Fitting a Nanobody to a LytTR Domain

How does a binder grip a surface where greasy side chains lie among charged and polar ones? Covering a leucine or an isoleucine usually pays, but covering a lysine, a glutamate or an exposed stretch of backbone strips away water that something must replace. That is the problem posed by this site of strands and loops on the LytTR family transcriptional regulator DNA-binding domain-containing protein from Aquirufa antheringensis.

The target sequence is: MFVKDGFLFNRMSLRIKINDILWIKGLGNYSILILKNGRTYTSSRTLKVFELLLKEHGFIRPSKFSLVNLAYVIMPSKTPVSILQLKPTLEKIPVSRRRHAEIANLLLQYNS

The starting nanobody is: EVQLVESGGGLVQAGGSLRLSCVASGILVELHPMAWYRQPPGNERDWVATIGGSQTLYADSVKGRFTVSRDNAKNTLYLQMNSLEPEDTATYYCWDVTGLIWGQGTLVTVSS

Backbone model:
């Protein structure tokens, strides 16, 4: 359930703040939310659903397998942008070839 | 199967030093970003340090006092902790960022 600034899971016993989400990994019909503190949560929602829910919250889609919070992206110094690296984990998230230019433009707009 | 086993925790006086180890199996520590997190008593898990490729990153609270390193031949991640303060008291975890795998943790207690 999407609520003010976050998500509620299972009988409202778990609230996840949007700002705590590092990125979301898509795995077929479900998704894994990966938080900045290293905790993970599995959701029966697809990555498409999360992309729609988070469209106004600074998330970008570098591939069909990932939805990434721009706030945690280390700004790449070179083009084409084929990999996004995240802080604090230094995790590398691939950018699909057809999205290279689009992602590069989004990053320039976000930081310029 | 990926396993991470932390060791080296214990009781130490303020101003002292301690080196934590994380022995990995099922992965090669040089091929994955690896991180240290800590969970102070009664608090949320916090990021401490990350090593990936030739990069290292540190939380502001530990810069200059802590050093993350790895020994690829022993497949082991280290955290050298110097100038320890009571605020560093926590259970320390190593984290395989790519595999989303945590160790069991090792307790560090810093007495004043």
């Amino acid at each position: 359930m999407f609520v003010k600034d976050g998500f509620l899971f299972n009988r409202m016993s778990l609230r996840i703040k949007i700002n705590d989400i590092l990125w979301i990994k898509g795995l077929g019909n479900y998704s894994i939310l990966i938080l900045k503190n290293g905790r993970t949560y599995t959701s029966s929602r697809t990555l498409k659903v999360f992309e729609l829910l988070l469209k106004e919250h600074g998330f970008i889609r570098p591939s069909k397998f990932s939805l990434v919070n721009l706030a945690y992206v280390i700004m790449p110094s070179k083009t084409p942008v084929s990999i996004l690296q995240l802080k604090p984990t230094l995790e590398k998230i691939p950018v699909s070839r057809r999205r290279h230019a689009e992602i590069a433009n989004l990053l320039l707009q976000y930081n310029s | 199967e990926v396993q991470l086993v932390e060791s080296g925790g214990g009781l130490v006086q303020a101003g002292g030093s301690l080196r934590l180890s994380c022995v990995a199996s099922g992965i090669l520590v040089e091929l994955h970003p690896m991180a240290w997190y800590r969970q102070p008593p009664g608090n949320e898990r916090d990021w401490v340090a990350t090593i990936g490729g030739s990069q290292t990153l540190y939380a502001d609270s530990v810069k200059g006092r802590f050093t993350v390193s790895r020994d690829n031949a022993k497949n082991t991640l280290y955290l050298q902790m110097n100038s320890l303060e009571p605020e560093d008291t926590a259970t320390y975890y190593c984290w395989d960022v790519t595999g989303l795998i945590w160790g069991q943790g090792t307790l560090v207690t810093v007495s004043s």

Every structure and every outcome here is a computer prediction, and none has been measured. Residues are numbered sequentially along each chain, without an antibody numbering scheme. Each mutant carries one replacement in the nanobody and is compared with the incumbent, the best design so far. We begin with the starting nanobody, which the modelling cannot place on the target with confidence.

Q: Is predicted binding increased, decreased or unchanged by T50L, in CDR2?

A: Decreased. The replacement exchanges a small hydroxyl-bearing side chain for a larger, purely hydrocarbon one. Neither version has a reliable pose, so no contact can explain the loss. We keep Thr50.

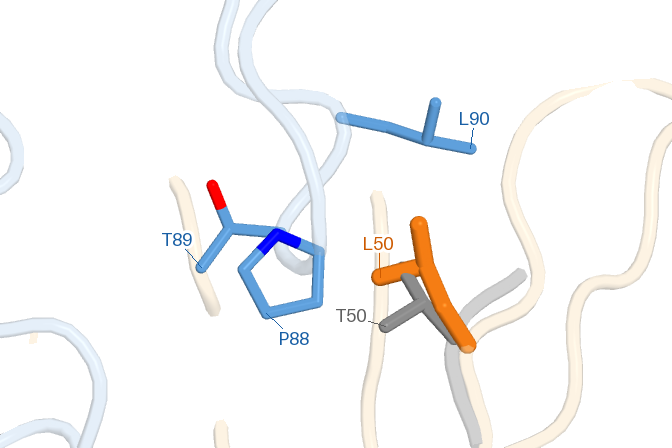
T50L beside target Pro88, Thr89 and Leu90, with the old side chain gray, the new one orange and the target's residues blue. Dashes in these pictures mark polar contacts in a single prediction; a bond that most other predictions lack is treated as absent in the text.

Q: Suppose we introduce Q55V, in CDR2. What happens to binding?

A: Predicted binding falls. Valine is shorter than glutamine and lacks its hydrogen-bonding amide. That may matter, but with the nanobody still unplaced we cannot point to a lost partner. Gln55 stays.

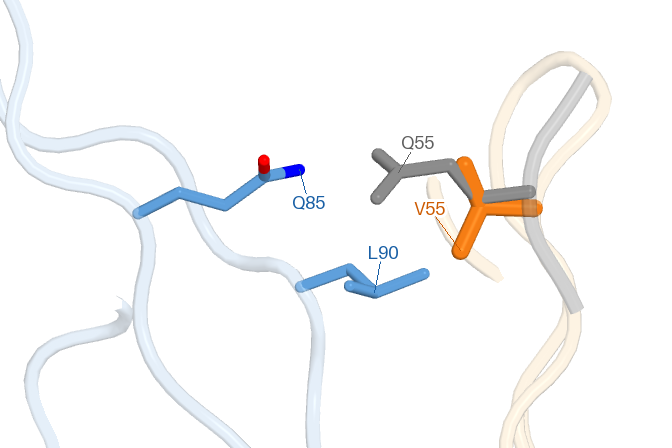
Q55V with target Gln85 and Leu90.

Q: Is the predicted effect of L57Y, in CDR2, on affinity positive, negative or null?

A: Negative. Tyrosine puts a broad ring and a hydroxyl where leucine has a compact aliphatic tip. Once more there is no trustworthy pose to interpret, and the starting design remains the incumbent.

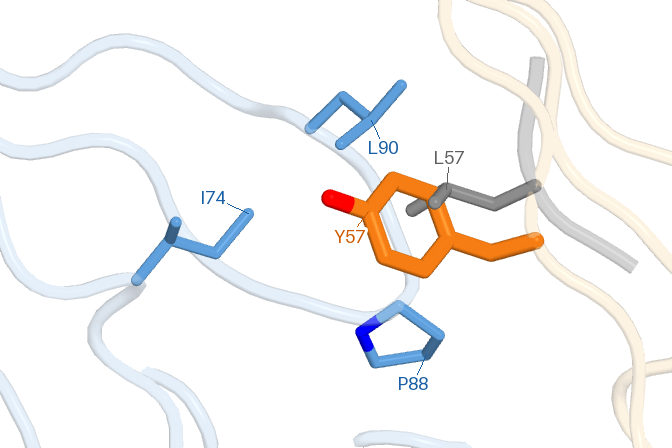
L57Y with target Ile74, Pro88 and Leu90.

Q: What does T50S, in CDR2, do to binding?

A: It strengthens predicted binding, and a credible pose appears where there was none. Ser50 hydrogen-bonds to the backbone of target Pro88 and rests against Thr89 and Leu90. Serine is threonine minus a methyl group, and the bulkier leucine lost ground here, so a likely reading is that only a small residue lets this target loop come close. T50S is carried forward.

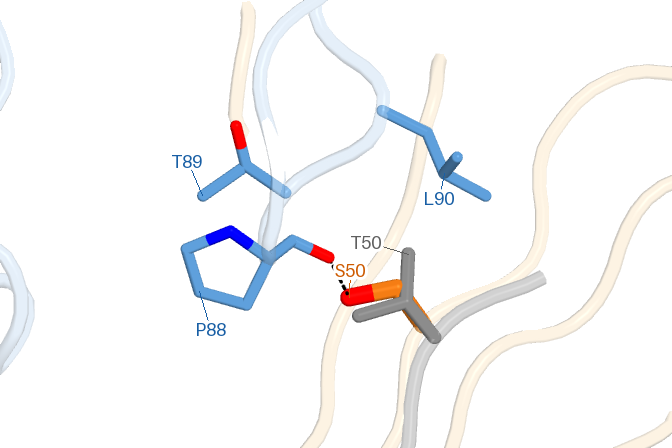
T50S with target Pro88, Thr89 and Leu90.

Q: Would you expect L100A, in CDR3, to destabilise the complex?

A: Yes, the complex is predicted to be much less stable. In the incumbent, Leu100 lies on a largely hydrophobic patch made by target Ile32, Ile34 and Thr40. With alanine the pose becomes uncertain, presumably because a lone methyl group cannot cover that patch. Leu100 is retained.

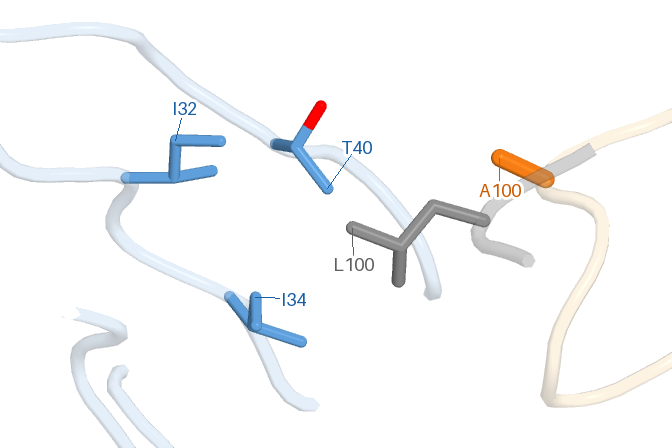
L100A with target Ile32, Ile34 and Thr40.

Q: How would you classify binding after P33N, in CDR1: increased, decreased or unchanged?

A: Decreased, by prediction. Pro33 sits against target Leu90 and Glu91, whereas the asparagine mutant has no dependable pose. A protruding polar amide may fit badly where the compact ring lay. We stay with proline.

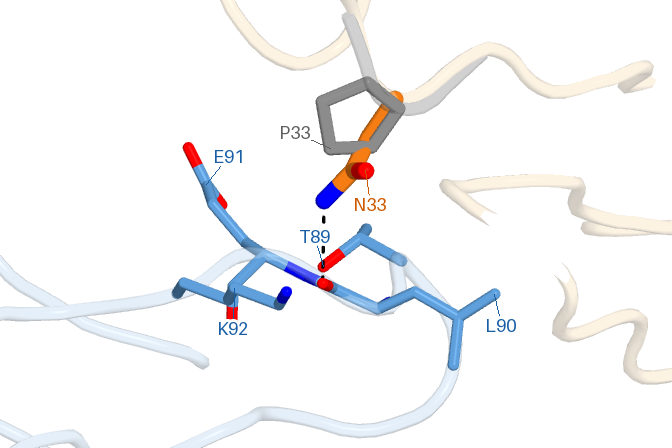
P33N with target Thr89, Leu90, Glu91 and Lys92.

Q: Now take P33G at the same position. What happens to binding?

A: Predicted binding stays about where it is. Gly33 gives up proline's contacts with target Leu90 and Glu91, and the nanobody's Leu100 loses its contact with target Thr40, yet little changes overall. Proline's packing therefore seems dispensable, which suggests that asparagine's trouble lies in what it adds. Without a gain, the incumbent stands.

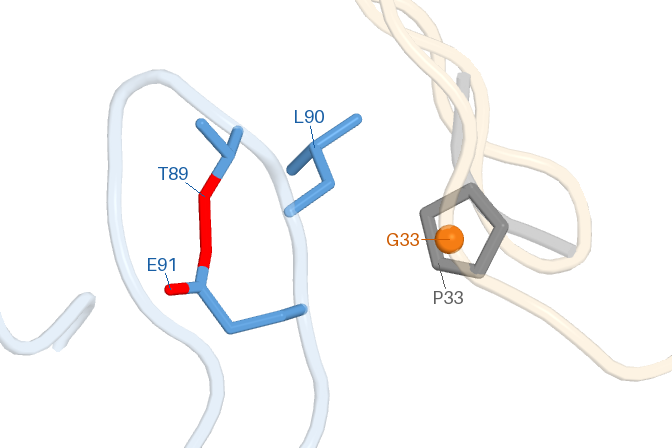
P33G with target Thr89, Leu90 and Glu91.

Q: Does L57I, in CDR2, have a positive, negative or null effect on affinity?

A: The predicted effect is negative. Leu57 nestles against target Pro88 and Leu90, and with isoleucine the placement is no longer secure. These isomers are both hydrophobic, but isoleucine branches nearer the backbone. Since tyrosine also fared worse in the starting design, leucine's particular shape appears to count, and it stays.

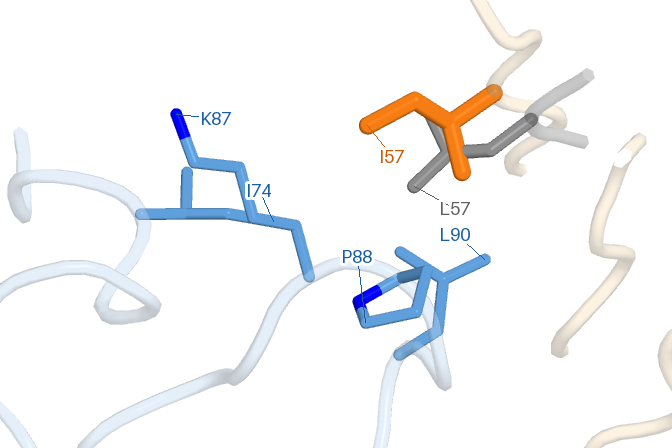
L57I with target Ile74, Lys87, Pro88 and Leu90.

Q: What does I51W, in CDR2, do to binding?

A: It weakens predicted binding. Ile51 only grazes target Leu90, and the tryptophan mutant cannot be placed reliably. So faint a contact explains little. This residue commonly points into a nanobody's own core, where a large indole could disturb the loop. Ile51 is kept.

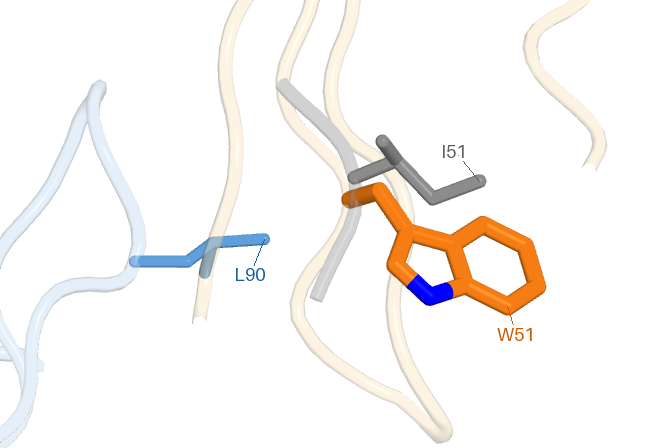
I51W with target Leu90.

Q: Should L100T, in CDR3, destabilise the complex?

A: Yes, the prediction is a large loss of stability. Leucine's packing on target Ile32, Ile34 and Thr40 gives way to an unsettled pose. Threonine is short, like alanine, and also brings a hydroxyl to a mostly greasy spot. Lack of hydrophobic reach would account for both results. The incumbent holds.

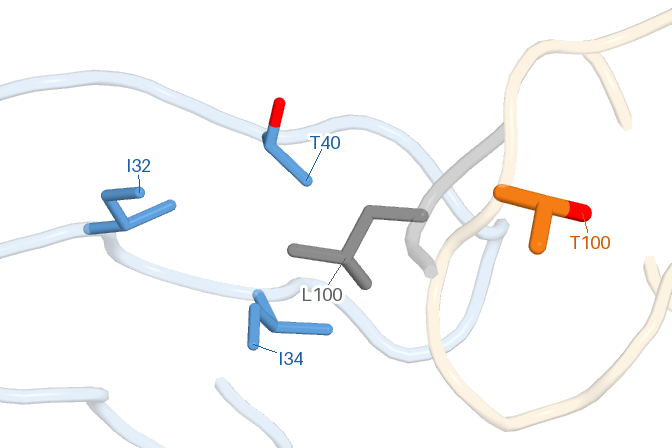
L100T with target Ile32, Ile34 and Thr40.

Q: With L100F, is binding increased, decreased or unchanged?

A: Predicted binding is decreased, though less severely than with alanine or threonine. Again no convincing pose survives. Phenylalanine supplies hydrophobic bulk, which may soften the loss, but its flat ring probably fits target Ile32, Ile34 and Thr40 less well than leucine's forked tip. Leucine remains.

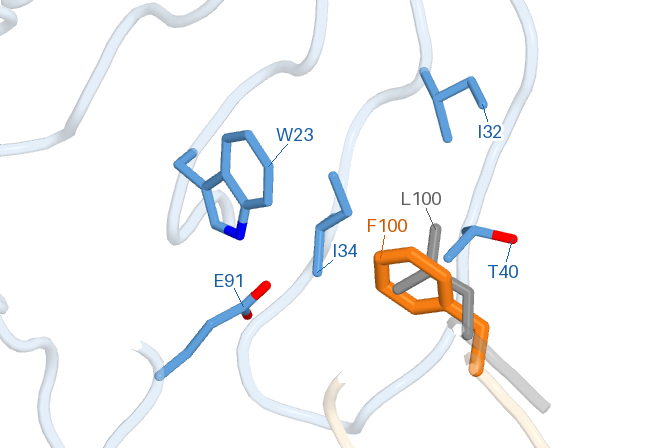
L100F with target Trp23, Ile32, Ile34, Thr40 and Glu91.

Q: Say we make T98Q, in CDR3. What becomes of binding?

A: It is predicted to stay put. Thr98 merely brushes target Lys25, and the longer Gln98 does the same. The position seems to lie at the rim, where either polar side chain can stay in water. We keep threonine.

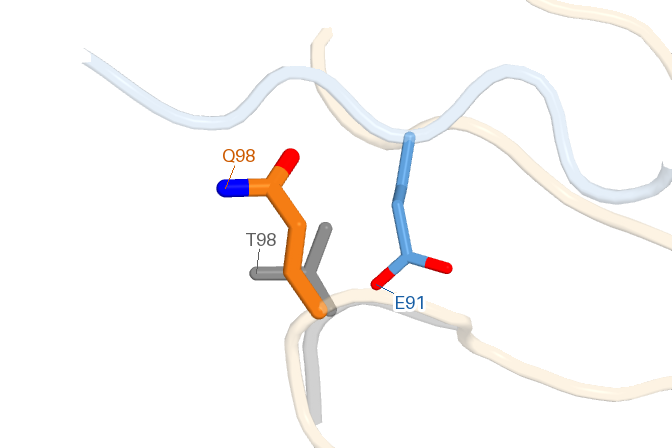
T98Q with target Glu91.

Q: Is the effect of V97N, in CDR3, on affinity positive, negative or null?

A: Negative, in the prediction. Val97 packs against target Thr89 and Glu91. Asn97 keeps that packing and adds hydrogen bonds to both, so the contacts alone would mislead us. Perhaps those bonds do not repay the cost of taking an amide and its partners out of water. Val97 stays.

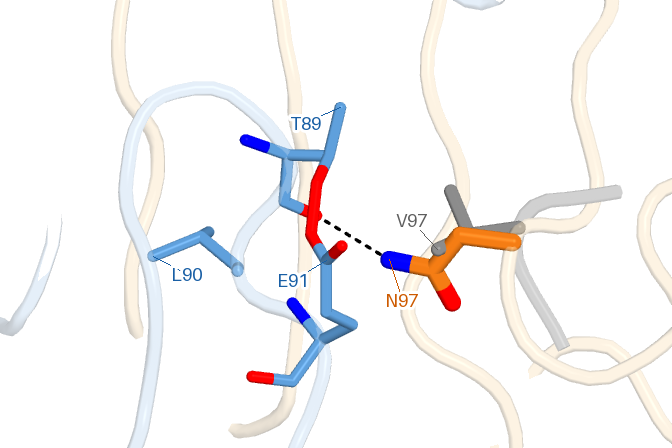
V97N with target Thr89, Leu90 and Glu91.

Q: What does W95H, in CDR3, do to binding?

A: It strengthens predicted binding. Trp95 lies against target Ile34, Gly38 and Thr89, while His95 makes no lasting contact. The nanobody's Tyr37 also loses its hydrogen bond to the backbone of target Lys36. These losses do not explain a gain, although a smaller ring might let the rest of the interface settle. The new incumbent is T50S+W95H.

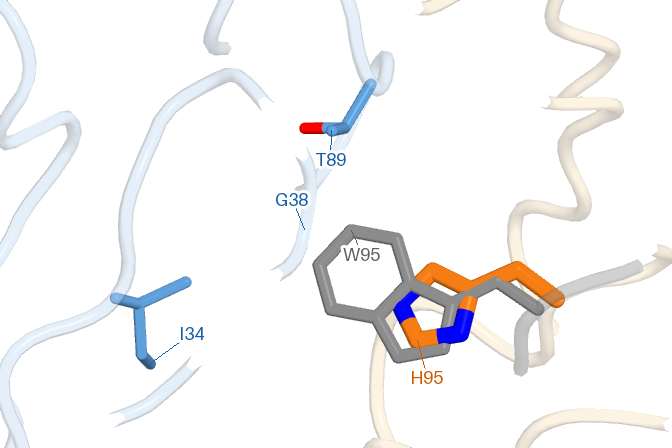
W95H with target Ile34, Gly38 and Thr89.

Q: Would you expect G52N, in CDR2, to destabilise the complex?

A: No, the complex is predicted to be stabilised. Gly52 hardly reaches target Leu90, but Asn52 packs against it and hydrogen-bonds to its backbone. The nanobody's Pro33 and Gln55 give up their own contacts with Leu90, and the exchange seems worthwhile. Unlike the asparagine at position 97, this one adds a side chain where there was none and displaces no hydrophobic residue. G52N joins the incumbent.

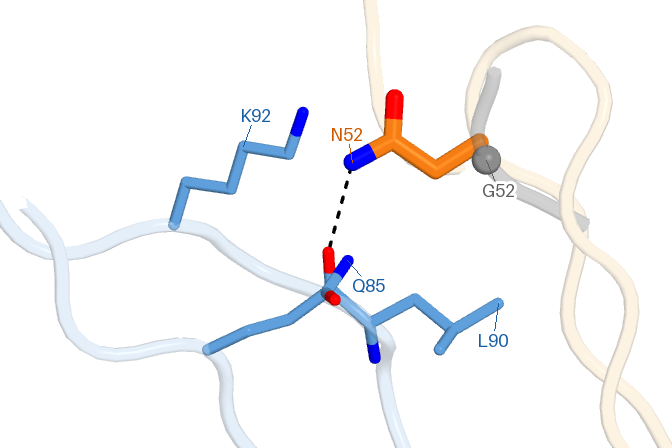
G52N with target Gln85, Leu90 and Lys92.

Q: Does G99D, in CDR3, leave binding increased, decreased or unchanged?

A: Essentially unchanged, as predicted here. Neither glycine nor aspartate holds a contact with the target. The site is rich in lysines, but the new negative charge finds no partner and presumably remains in solvent. Gly99 is retained.

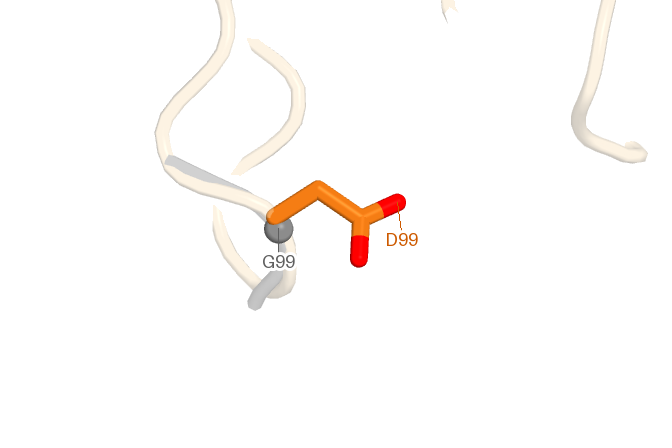
G99D, with no target residue near enough to be drawn.

Q: Suppose we introduce H95W, returning to the original residue. What happens to binding?

A: Predicted binding holds about steady. Where His95 has no lasting contact, Trp95 touches target Gly38, and the nanobody's Tyr37 regains its hydrogen bond to the Lys36 backbone. Histidine's earlier advantage is not evident with Asn52 present, so it may depend on context and should not be taken as a rule. His95 stays.

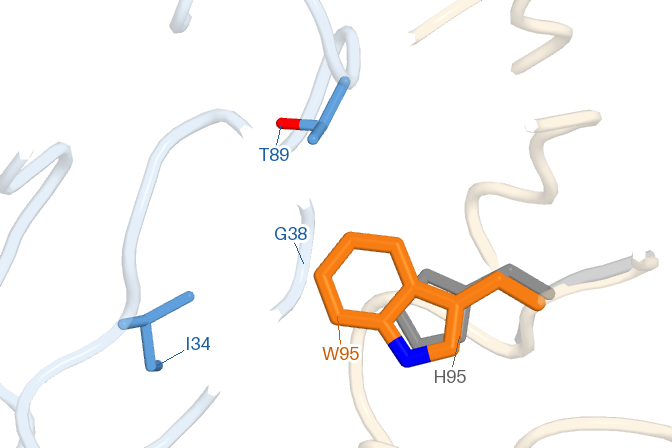
H95W with target Ile34, Gly38 and Thr89.

Q: Is the effect of P33M, in CDR1, on affinity positive, negative or null?

A: Strongly negative, by prediction. Pro33 now rests on target Glu91, and with methionine the nanobody has no reliable placement. Glycine was tolerated here, while polar asparagine and hydrophobic methionine both did worse, so limited room is the simplest inference. Proline is kept.

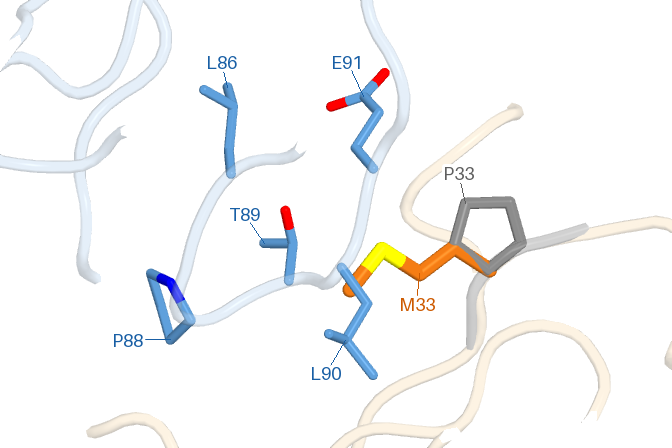
P33M, laid onto the earlier design's pose, with target Leu86, Pro88, Thr89, Leu90 and Glu91.

The best design overall is T50S+G52N+W95H. Its predicted binding is far better than that of the starting nanobody, though the modelled interface is only moderately confident.

Its sequence is: EVQLVESGGGLVQAGGSLRLSCVASGILVELHPMAWYRQPPGNERDWVASINGSQTLYADSVKGRFTVSRDNAKNTLYLQMNSLEPEDTATYYCHDVTGLIWGQGTLVTVSS

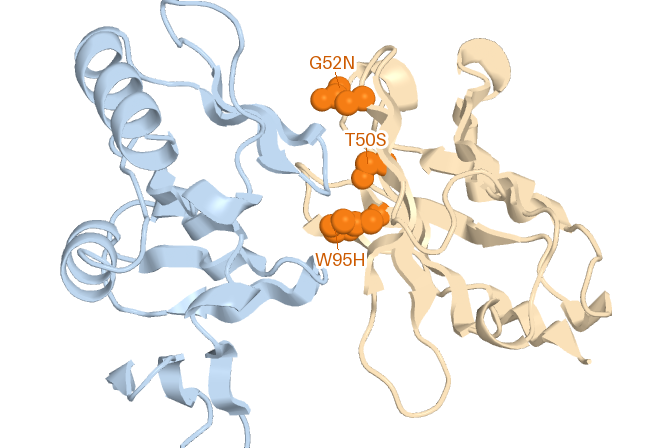
The whole final complex, with the target pale blue, the nanobody pale orange and the side chains that differ from the start as orange spheres.

What, then, does this target want? The predictions favor a close fit of CDR2 along the target's stretch from Gln85 to Leu90. A small serine at nanobody position 50 and an asparagine at 52 hydrogen-bond to the backbones of Pro88 and Leu90, and Gln55 hydrogen-bonds to Gln85. Leu57 supplies aliphatic packing on Lys87, Pro88 and Leu90, with framework Trp47 also resting on Pro88.

In CDR3 the predictions favor valine at 97, against target Thr89 and Glu91, and leucine at 100, which covers Ile32, Ile34 and Thr40 in an earlier pose and retains Thr40 in the final one. In CDR1, position 33 should stay compact beside Glu91. Framework Tyr37 and Trp102 complete the interface around target Gly38, although no mutant tests them. Positions 98 and 99 tolerate the polar replacements tried, and 95 accepts histidine or tryptophan once Asn52 is present.

The predictions argue against extra bulk at 33, 50 and 51, against shortening or reshaping the leucines at 57 and 100, and against trading Gln55 for valine or Val97 for asparagine. On this surface, hydrogen bonds appear most useful where they reach the target's backbone without sacrificing a well-fitted hydrophobic side chain.